# Side-chain substitutions in a minibinder against a helix-turn-helix regulator

The site on this helix-turn-helix transcriptional regulator from Campylobacterota poses a mixed chemical problem. A loop rich in valine and proline offers a nonpolar surface, while nearby arginines, lysines and glutamines are costly to strip of water. A 75-residue minibinder faced both kinds of surface with its second and third helices. All structures and binding outcomes described here were computed, and none was measured.

Target sequence: MEIFYQDKTYNCSFELAVDMFGGKWKGLVLWNLNNGVMRNGELKRAIPKITQKMLTQTLRDLETHKLITRKVYQVVPPKVEYTITDEAKKLIPILQSIQDWGDYMVSNLTHNASAFEQ

Starting binder sequence: NDRAKAERMLDRLERAGFPELARRIELLAIALERVDFNDPAQTQNYLDSAQDALNLLEEEEEEEAAEEEEGEGSQ

The predicted pose of the binder on its target:
């Protein structure tokens, strides 16, 4: 059964979900925005390994999928803010599970390093 | 230094000449004359604002390129 979303077709809902929030950076951006409203520069500093170009693309992709909103302020100096949507907040428990799996893997790496030192 | 970086960012924005960014560029020019670059918080706020505008510029440039591609493909 094909799924149509934003001019794309998907074989299943899992494929759709991975396209919407998957990859190296989208989850990290959403994880940070769950703590509150942030600017591009604040996100860049919170995720220092991301390049500016990748962050801009990631924010645009997330906005296109309606997982974040962008608010532009005409003040001096002007600013742009990003906010996680209620729809995207439903992903937070899933991201927590990914974090938990990562913590398990890091623990295995730390354990192996400690065993070697002995 | 940070002021020189801010000036280069504003210059790039001004050279691009996108009407959609004209107001933001005006506000950045006003802010540049007011920012105390010895104050780290004000400096970071300005640089973040200039980067916000550069990100918007990149979006406009990509959107313009996509429209030209569509236009060339039609009758």
């Amino acid at each position: 059964m094909e799924i149509f979303y934003q001019d794309k077709t998907y074989n299943c809902s899992f494929e759709l979900a991975v396209d919407m929030f998957g990859g190296k950076w989208k989850g990290l951006v959403l994880w940070n925005l769950n703590n509150g409203v942030m600017r591009n520069g604040e996100l860049k500093r919170a995720i220092p390994k991301i390049t500016q170009k990748m962050l801009t693309q990631t924010l645009r992709d997330l906005e296109t999928h309606k997982l974040i909103t962008r608010k532009v302020y005409q003040v001096v100096p002007p600013k742009v803010e990003y906010t996680i949507t209620d729809e995207a907040k439903k992903l937070i428990p899933i991201l927590q599970s990914i974090q938990d799996w990562g913590d398990y893997m890091v623990s295995n790496l730390t354990h192996n390093a400690s065993a070697f030192e002995q | 230094n940070d002021r020189a970086k801010a000036e280069r960012m504003l210059d790039r924005l001004e050279r691009a000449g996108f009407p959609e960014l004209a107001r933001r560029i005006e506000l950045l020019a006003i802010a540049l004359e007011r920012v105390d670059f010895n104050d780290p918080a004000q400096t970071q706020n300005y640089l973040d604002s200039a980067q916000d505008a550069l990100n918007l510029l990149e979006e406009e440039e990509e959107e313009e390129a996509a429209e030209e591609e569509e236009g060339e493909g039609s009758q």

Each variant was made from the running best, initially the starting binder, and compared with it. Target residues are labelled as such, and all others belong to the binder.

## 1. L56F

L56F, in helix 3, increased predicted affinity and became the running best. Leucine had grazed target R70 and V80, and phenylalanine grazed only the arginine, so its own contacts did not explain the gain. New contacts elsewhere suggested a small shift in fit: R24 met target V72, A31 met target V76, and N55 hydrogen-bonded to target N40.

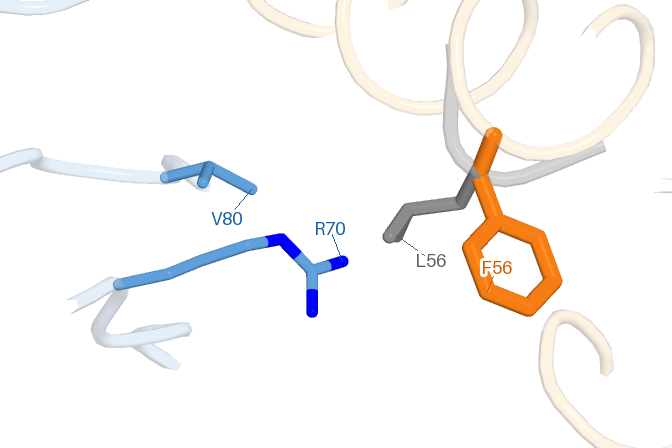
L56F beside target R70 and V80, with the old side chain gray, the new one orange and target residues blue. Each close-up shows one of several predicted models, with close polar atoms joined by dashes; the text counts only contacts that most of the models share.

## 2. R24M, E59W and E62H

Combining R24M in helix 2 with E59W and E62H in helix 3 left predicted affinity about the same, and the running best stood. Methionine kept contact with target V72 and P78 while removing a positive charge near target R70. Tryptophan spread across target L59, R60, E63, R70 and Y82, and histidine hydrogen-bonded to target R60, but the glutamates' salt bridges to target R60 and K53 disappeared. Gains and losses may have cancelled.

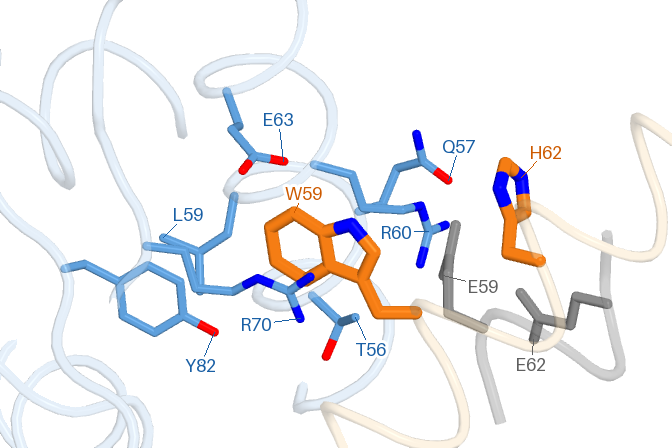
E59W and E62H among target residues including R60, E63, R70 and Y82.

## 3. L28Y, E59K and E60Q

With L28Y in helix 2 and E59K and E60Q in helix 3, the variant was far less likely to bind, by the model, and was discarded. L28 had rested against target P78, and both glutamates had paired with target R60. The variant could not be placed reliably, so its contacts were unknown. Crowding by tyrosine and repulsion between lysine and the target's arginines were both plausible.

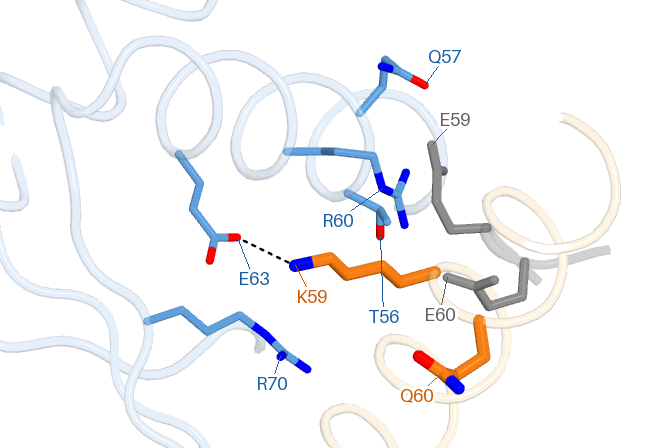
E59K and E60Q with target T56, Q57, R60, E63 and R70.

## 4. F18K, R24M and Q44E

F18K, R24M and Q44E together gave a variant expected to be a stronger binder, and all three were carried forward. Loop position 18 made no lasting target contact with either side chain. M24 stayed against target P78 without the like charge near target R70, while E44, in helix 3, added a salt bridge to the existing contact with target R45. Better charge matching was a likely reason, although no substitution was isolated.

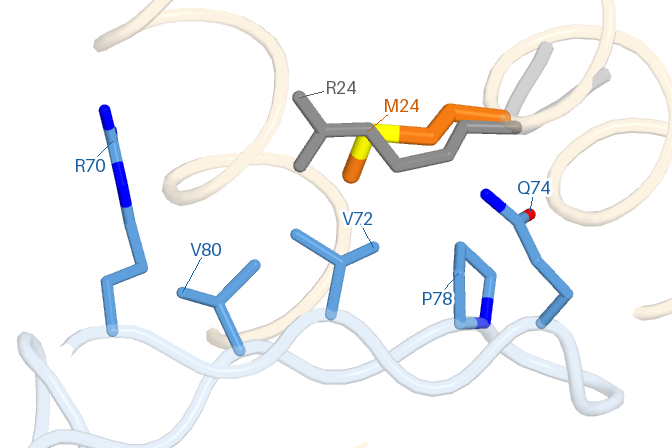
R24M with target R70, V72, Q74, P78 and V80.

## 5. L28A

Predicted affinity decreased with L28A in helix 2, so leucine was retained. Both side chains contacted target P78. Alanine offers only a methyl group, however, and probably covered less of the proline ring or gave less support to the binder's own helical packing.

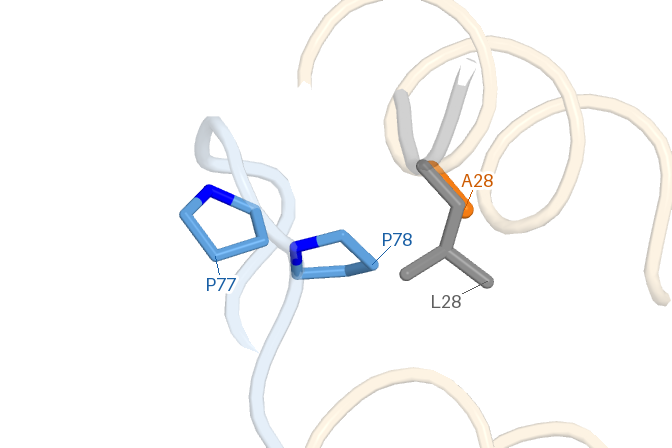
L28A beside target P77 and P78.

## 6. E44D, N45H and D52N

The helix 3 substitutions E44D, N45H and D52N sharply decreased predicted affinity and were dropped. D44 formed salt bridges with target R39 and R45, but H45 lost the hydrogen bond to target R39. N52 gave up both the salt bridge to that arginine and the bond to the target V80 backbone, bonding to target Y82 instead. D48 and S49 also lost their links to the arginines, suggesting that a connected polar network had been disrupted.

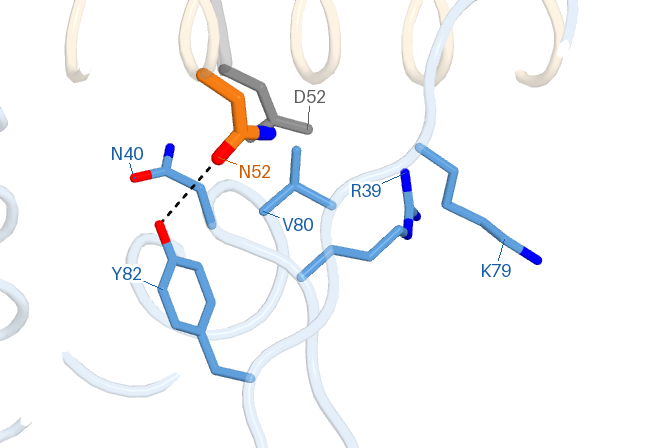
D52N with target R39, N40, K79, V80 and Y82.

## 7. M24T, Y46F and E59V

The variant carrying M24T, Y46F and E59V was expected to be a weaker binder and was not kept. T24 only brushed target P78, and F46, in helix 3, only brushed target P77, where their predecessors had made firmer contact. V59 kept contact with target T56 and added target R60. Looser coverage of the two prolines may have outweighed that addition.

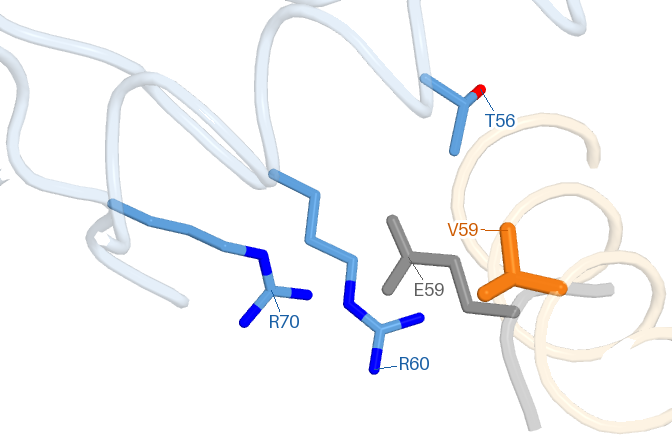
E59V beside target T56, R60 and R70.

## 8. N45D

N45D made little difference to predicted affinity, and the running best kept asparagine. The hydrogen bond from this helix 3 position to target R39 became a salt bridge. The two side chains are similar in size and both offer oxygen to arginine, so the added attraction may have been offset by the cost of desolvating a charge.

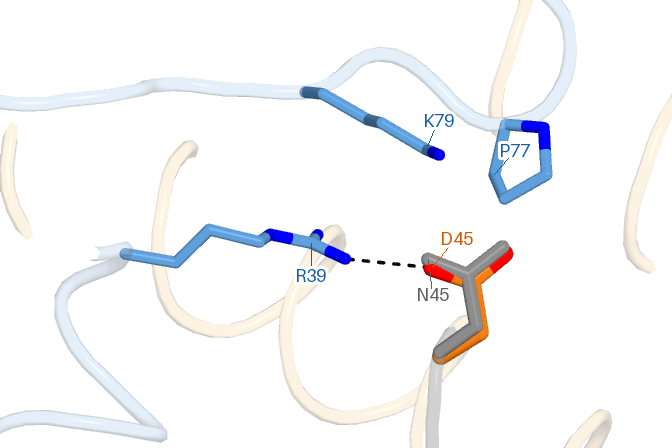
N45D with target R39, P77 and K79.

## 9. L27F and D48Q

L27F in helix 2 and D48Q in helix 3 made the design much less likely to bind, by the model, and neither was adopted. Phenylalanine retained contact with target Q74, V75 and P78 and added V76. Glutamine reached target R39 and the G41 backbone, but the salt bridge to target R45 was gone, and E44 no longer lay against that arginine. The lost charge pair was a plausible cause, though the bulkier ring could have contributed.

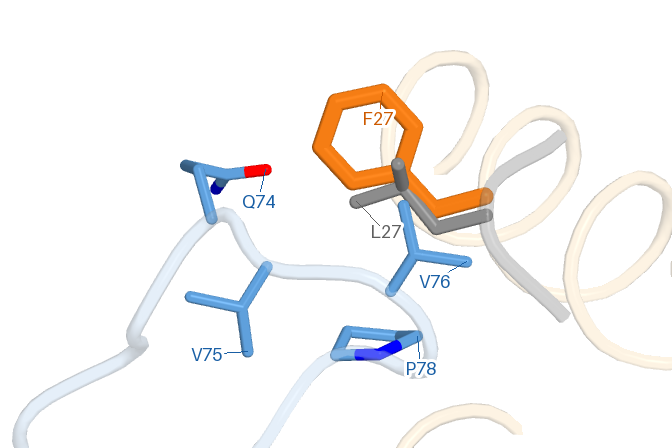
L27F beside target Q74, V75, V76 and P78.

## 10. R34E, N45L and E62K

A large decrease in predicted affinity followed R34E, N45L and E62K, leaving the running best unchanged. Position 34, in helix 2, only skimmed target V76 before and after. L45 exchanged the hydrogen bond to target R39 for nonpolar contact with target P77, and K62 replaced a salt bridge to target K53 with a hydrogen bond to target Q57. Depriving an arginine of a partner and adding positive charge near a basic surface could both have been costly.

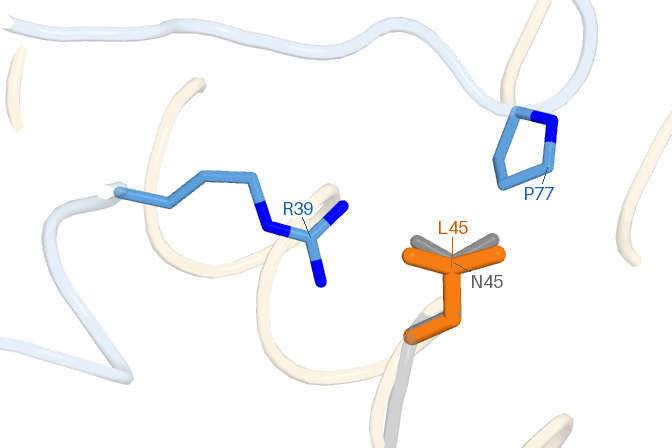
N45L with target R39 and P77.

## 11. E44T and D48Q

With E44T and D48Q, the design was expected to be a much weaker binder and was set aside. Both acidic side chains had formed salt bridges from helix 3 to target R45. Threonine made no persistent contact, and glutamine lay against target R39 instead. This second large loss involving D48Q supported a need for negative charge near target R45, although D48Q was accompanied by another substitution each time.

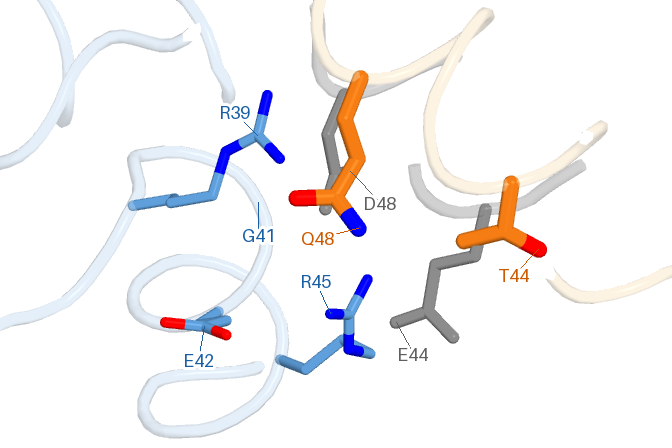
D48Q and E44T with target R39, G41, E42 and R45.

## 12. R23Q and S49I

By the model, binding was far less likely after R23Q in helix 2 and S49I in helix 3, and the pair was rejected. R23 had contacted target Q74. S49 had sat against target P77 and P78 while hydrogen-bonding to target R39 and the P78 backbone. No dependable arrangement emerged for the new complex. Isoleucine lacks a hydroxyl and is branched and larger, so it may have both removed those bonds and obstructed close approach.

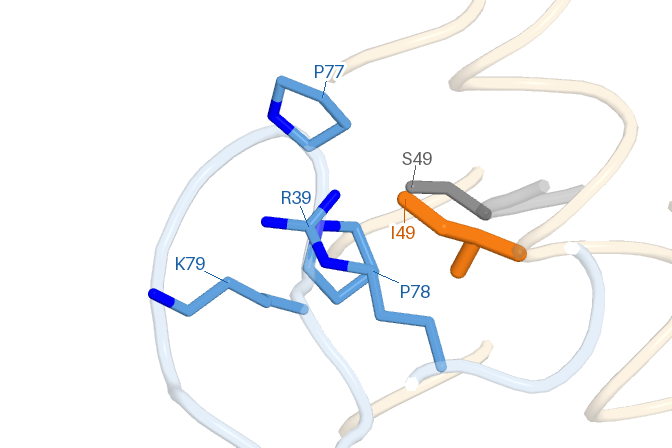
S49I with target R39, P77, P78 and K79.

## 13. F56Q

Predicted affinity was essentially unchanged by F56Q, and phenylalanine remained in the running best. The ring had leaned on target R70, whereas glutamine found no steady partner. That contact therefore appeared to contribute little, and this helix 3 position did not seem to require an aromatic side chain.

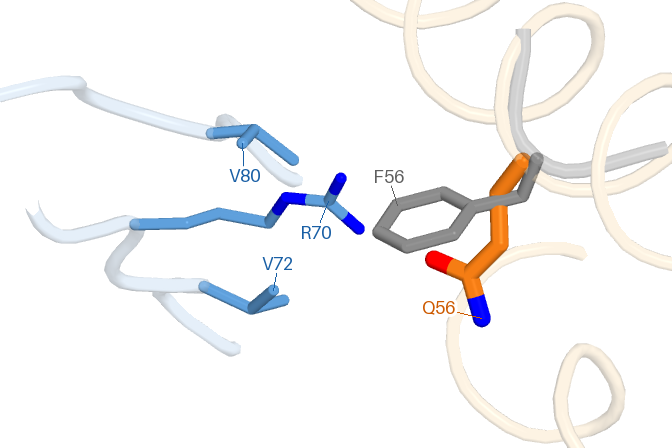
F56Q beside target R70, V72 and V80.

## 14. F56M and E60L

Together, F56M and E60L in helix 3 increased predicted affinity, giving a new running best. The flexible methionine contacted nonpolar target V72 in place of R70. Position 60 had no stable target contact before or after, while E62 gained a salt bridge to target R60. Better nonpolar matching or an indirect effect of leucine on the helix could have been responsible, and the variant did not separate them.

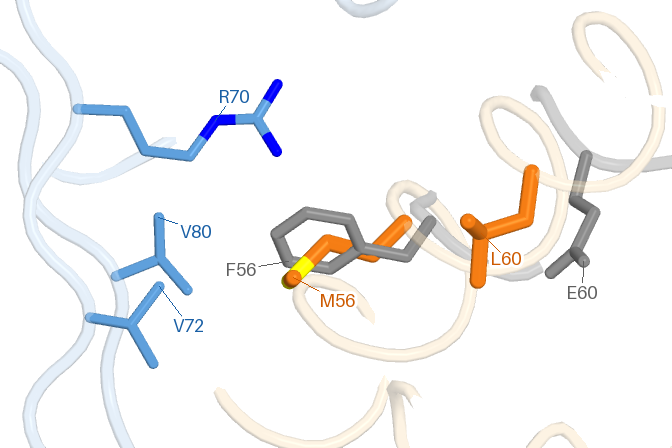
F56M and E60L with target R70, V72 and V80.

## 15. M24Q, Q51R and E62D

M24Q, Q51R and E62D yielded a variant expected to bind much more weakly, which was not carried forward. Each position kept its target partners: V72 and P78 for Q24, Q52 for R51, and R60 for D62. Those contacts did not explain the loss. Elsewhere, L27 parted from target V75 and A31 from target V76, hinting that helix 2 sat less well on the loop.

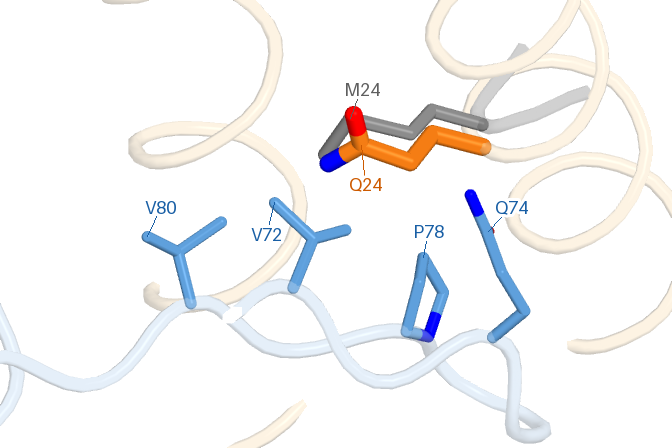
M24Q with target V72, Q74, P78 and V80.

## 16. E59L

The E59L variant was about as likely to bind as the running best, by the model, so glutamate stayed. Leucine gave up a salt bridge to target R70, kept contact with target R60 and added target T56. Nonpolar contact apparently compensated for the charge pair at this part of helix 3.

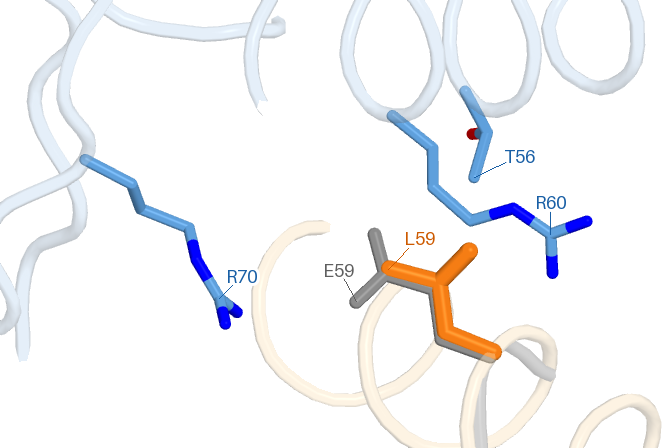
E59L beside target T56, R60 and R70.

## 17. A31Y and M56F

Predicted affinity fell steeply with A31Y in helix 2 and M56F in helix 3, and both were discarded. Tyrosine contacted target V76 and P77, as alanine had, and phenylalanine reached target R70 and V80 as well as V72. However, M24 lost its packing against target V72, and N55 against target T56. Since an earlier running best had accommodated F56, crowding by tyrosine seemed the likelier cause, though it was not tested alone.

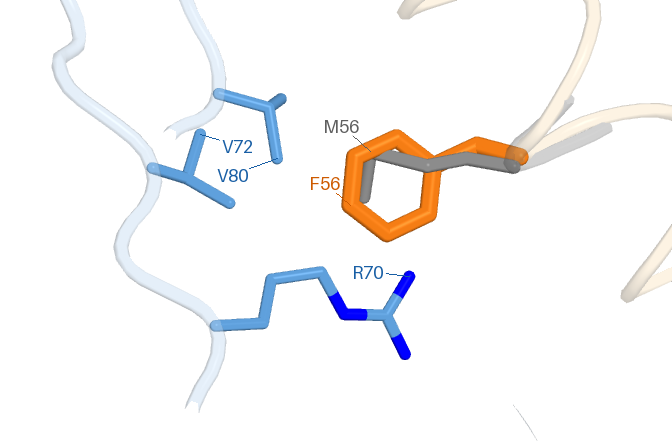
M56F with target R70, V72 and V80.

## 18. L27I and S49A

L27I with S49A was expected to give a far weaker binder, and the running best was retained. Isoleucine shifted along the target loop, exchanging V75 for V76 and P77. Alanine still touched target P78 but could not make serine's hydrogen bonds to target R39 and the P78 backbone. A missing hydroxyl would account for both variants at position 49, although each carried a second substitution.

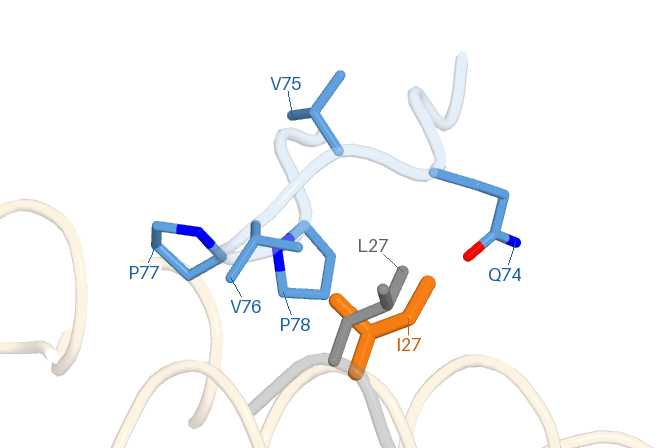
L27I beside target Q74, V75, V76, P77 and P78.

## The best design

Variant 14 was the best overall and was expected to be a much stronger binder than the starting design. It differed from the start by F18K, R24M, Q44E, L56M and E60L, and its interface was predicted with confidence.

Final binder sequence: NDRAKAERMLDRLERAGKPELARMIELLAIALERVDFNDPAQTENYLDSAQDALNMLEELEEEEAAEEEEGEGSQ

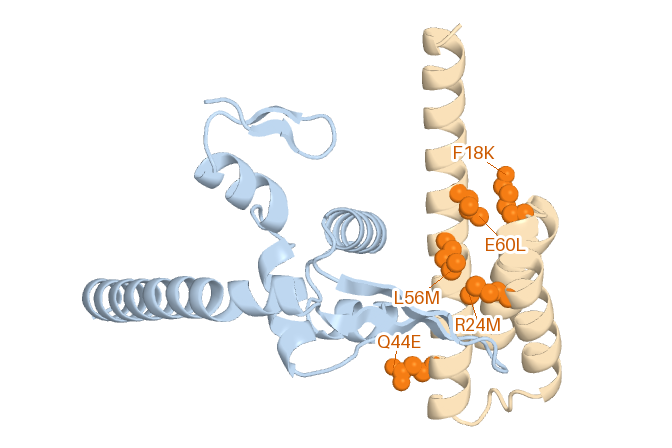
The whole final complex, with the target pale blue, the binder pale orange and side chains that differ from the start as orange spheres.

## What the predictions favored

On helix 2, the predictions favored nonpolar side chains covering the target from V72 to P78: methionine at 24, leucines at 27 and 28, isoleucine at 30 and a small alanine at 31. Shortening L28 alone decreased predicted affinity. Aromatic residues at 27, 28 or 31 appeared only in combinations that fared much worse, which argued for caution with added bulk.

On helix 3, they favored polar partners for the target's arginines. Acidic E44 and D48 served target R45, while N45, S49 and D52 surrounded target R39, the latter two also bonding to the target backbone. Position 45 accepted asparagine or aspartate. Every variant that removed the charge at 48 or 52, or the hydroxyl at 49, suffered a large predicted loss, although always alongside other substitutions.

Farther along that helix, positions 56 and 59 were more tolerant, with methionine and glutamate in the best design, and E58 and E62 paired with target K53 and R60. Overall, the predictions favored preserving the polar network around target R39 and R45, covering the proline loop without crowding it, and avoiding positive charges that face this basic surface.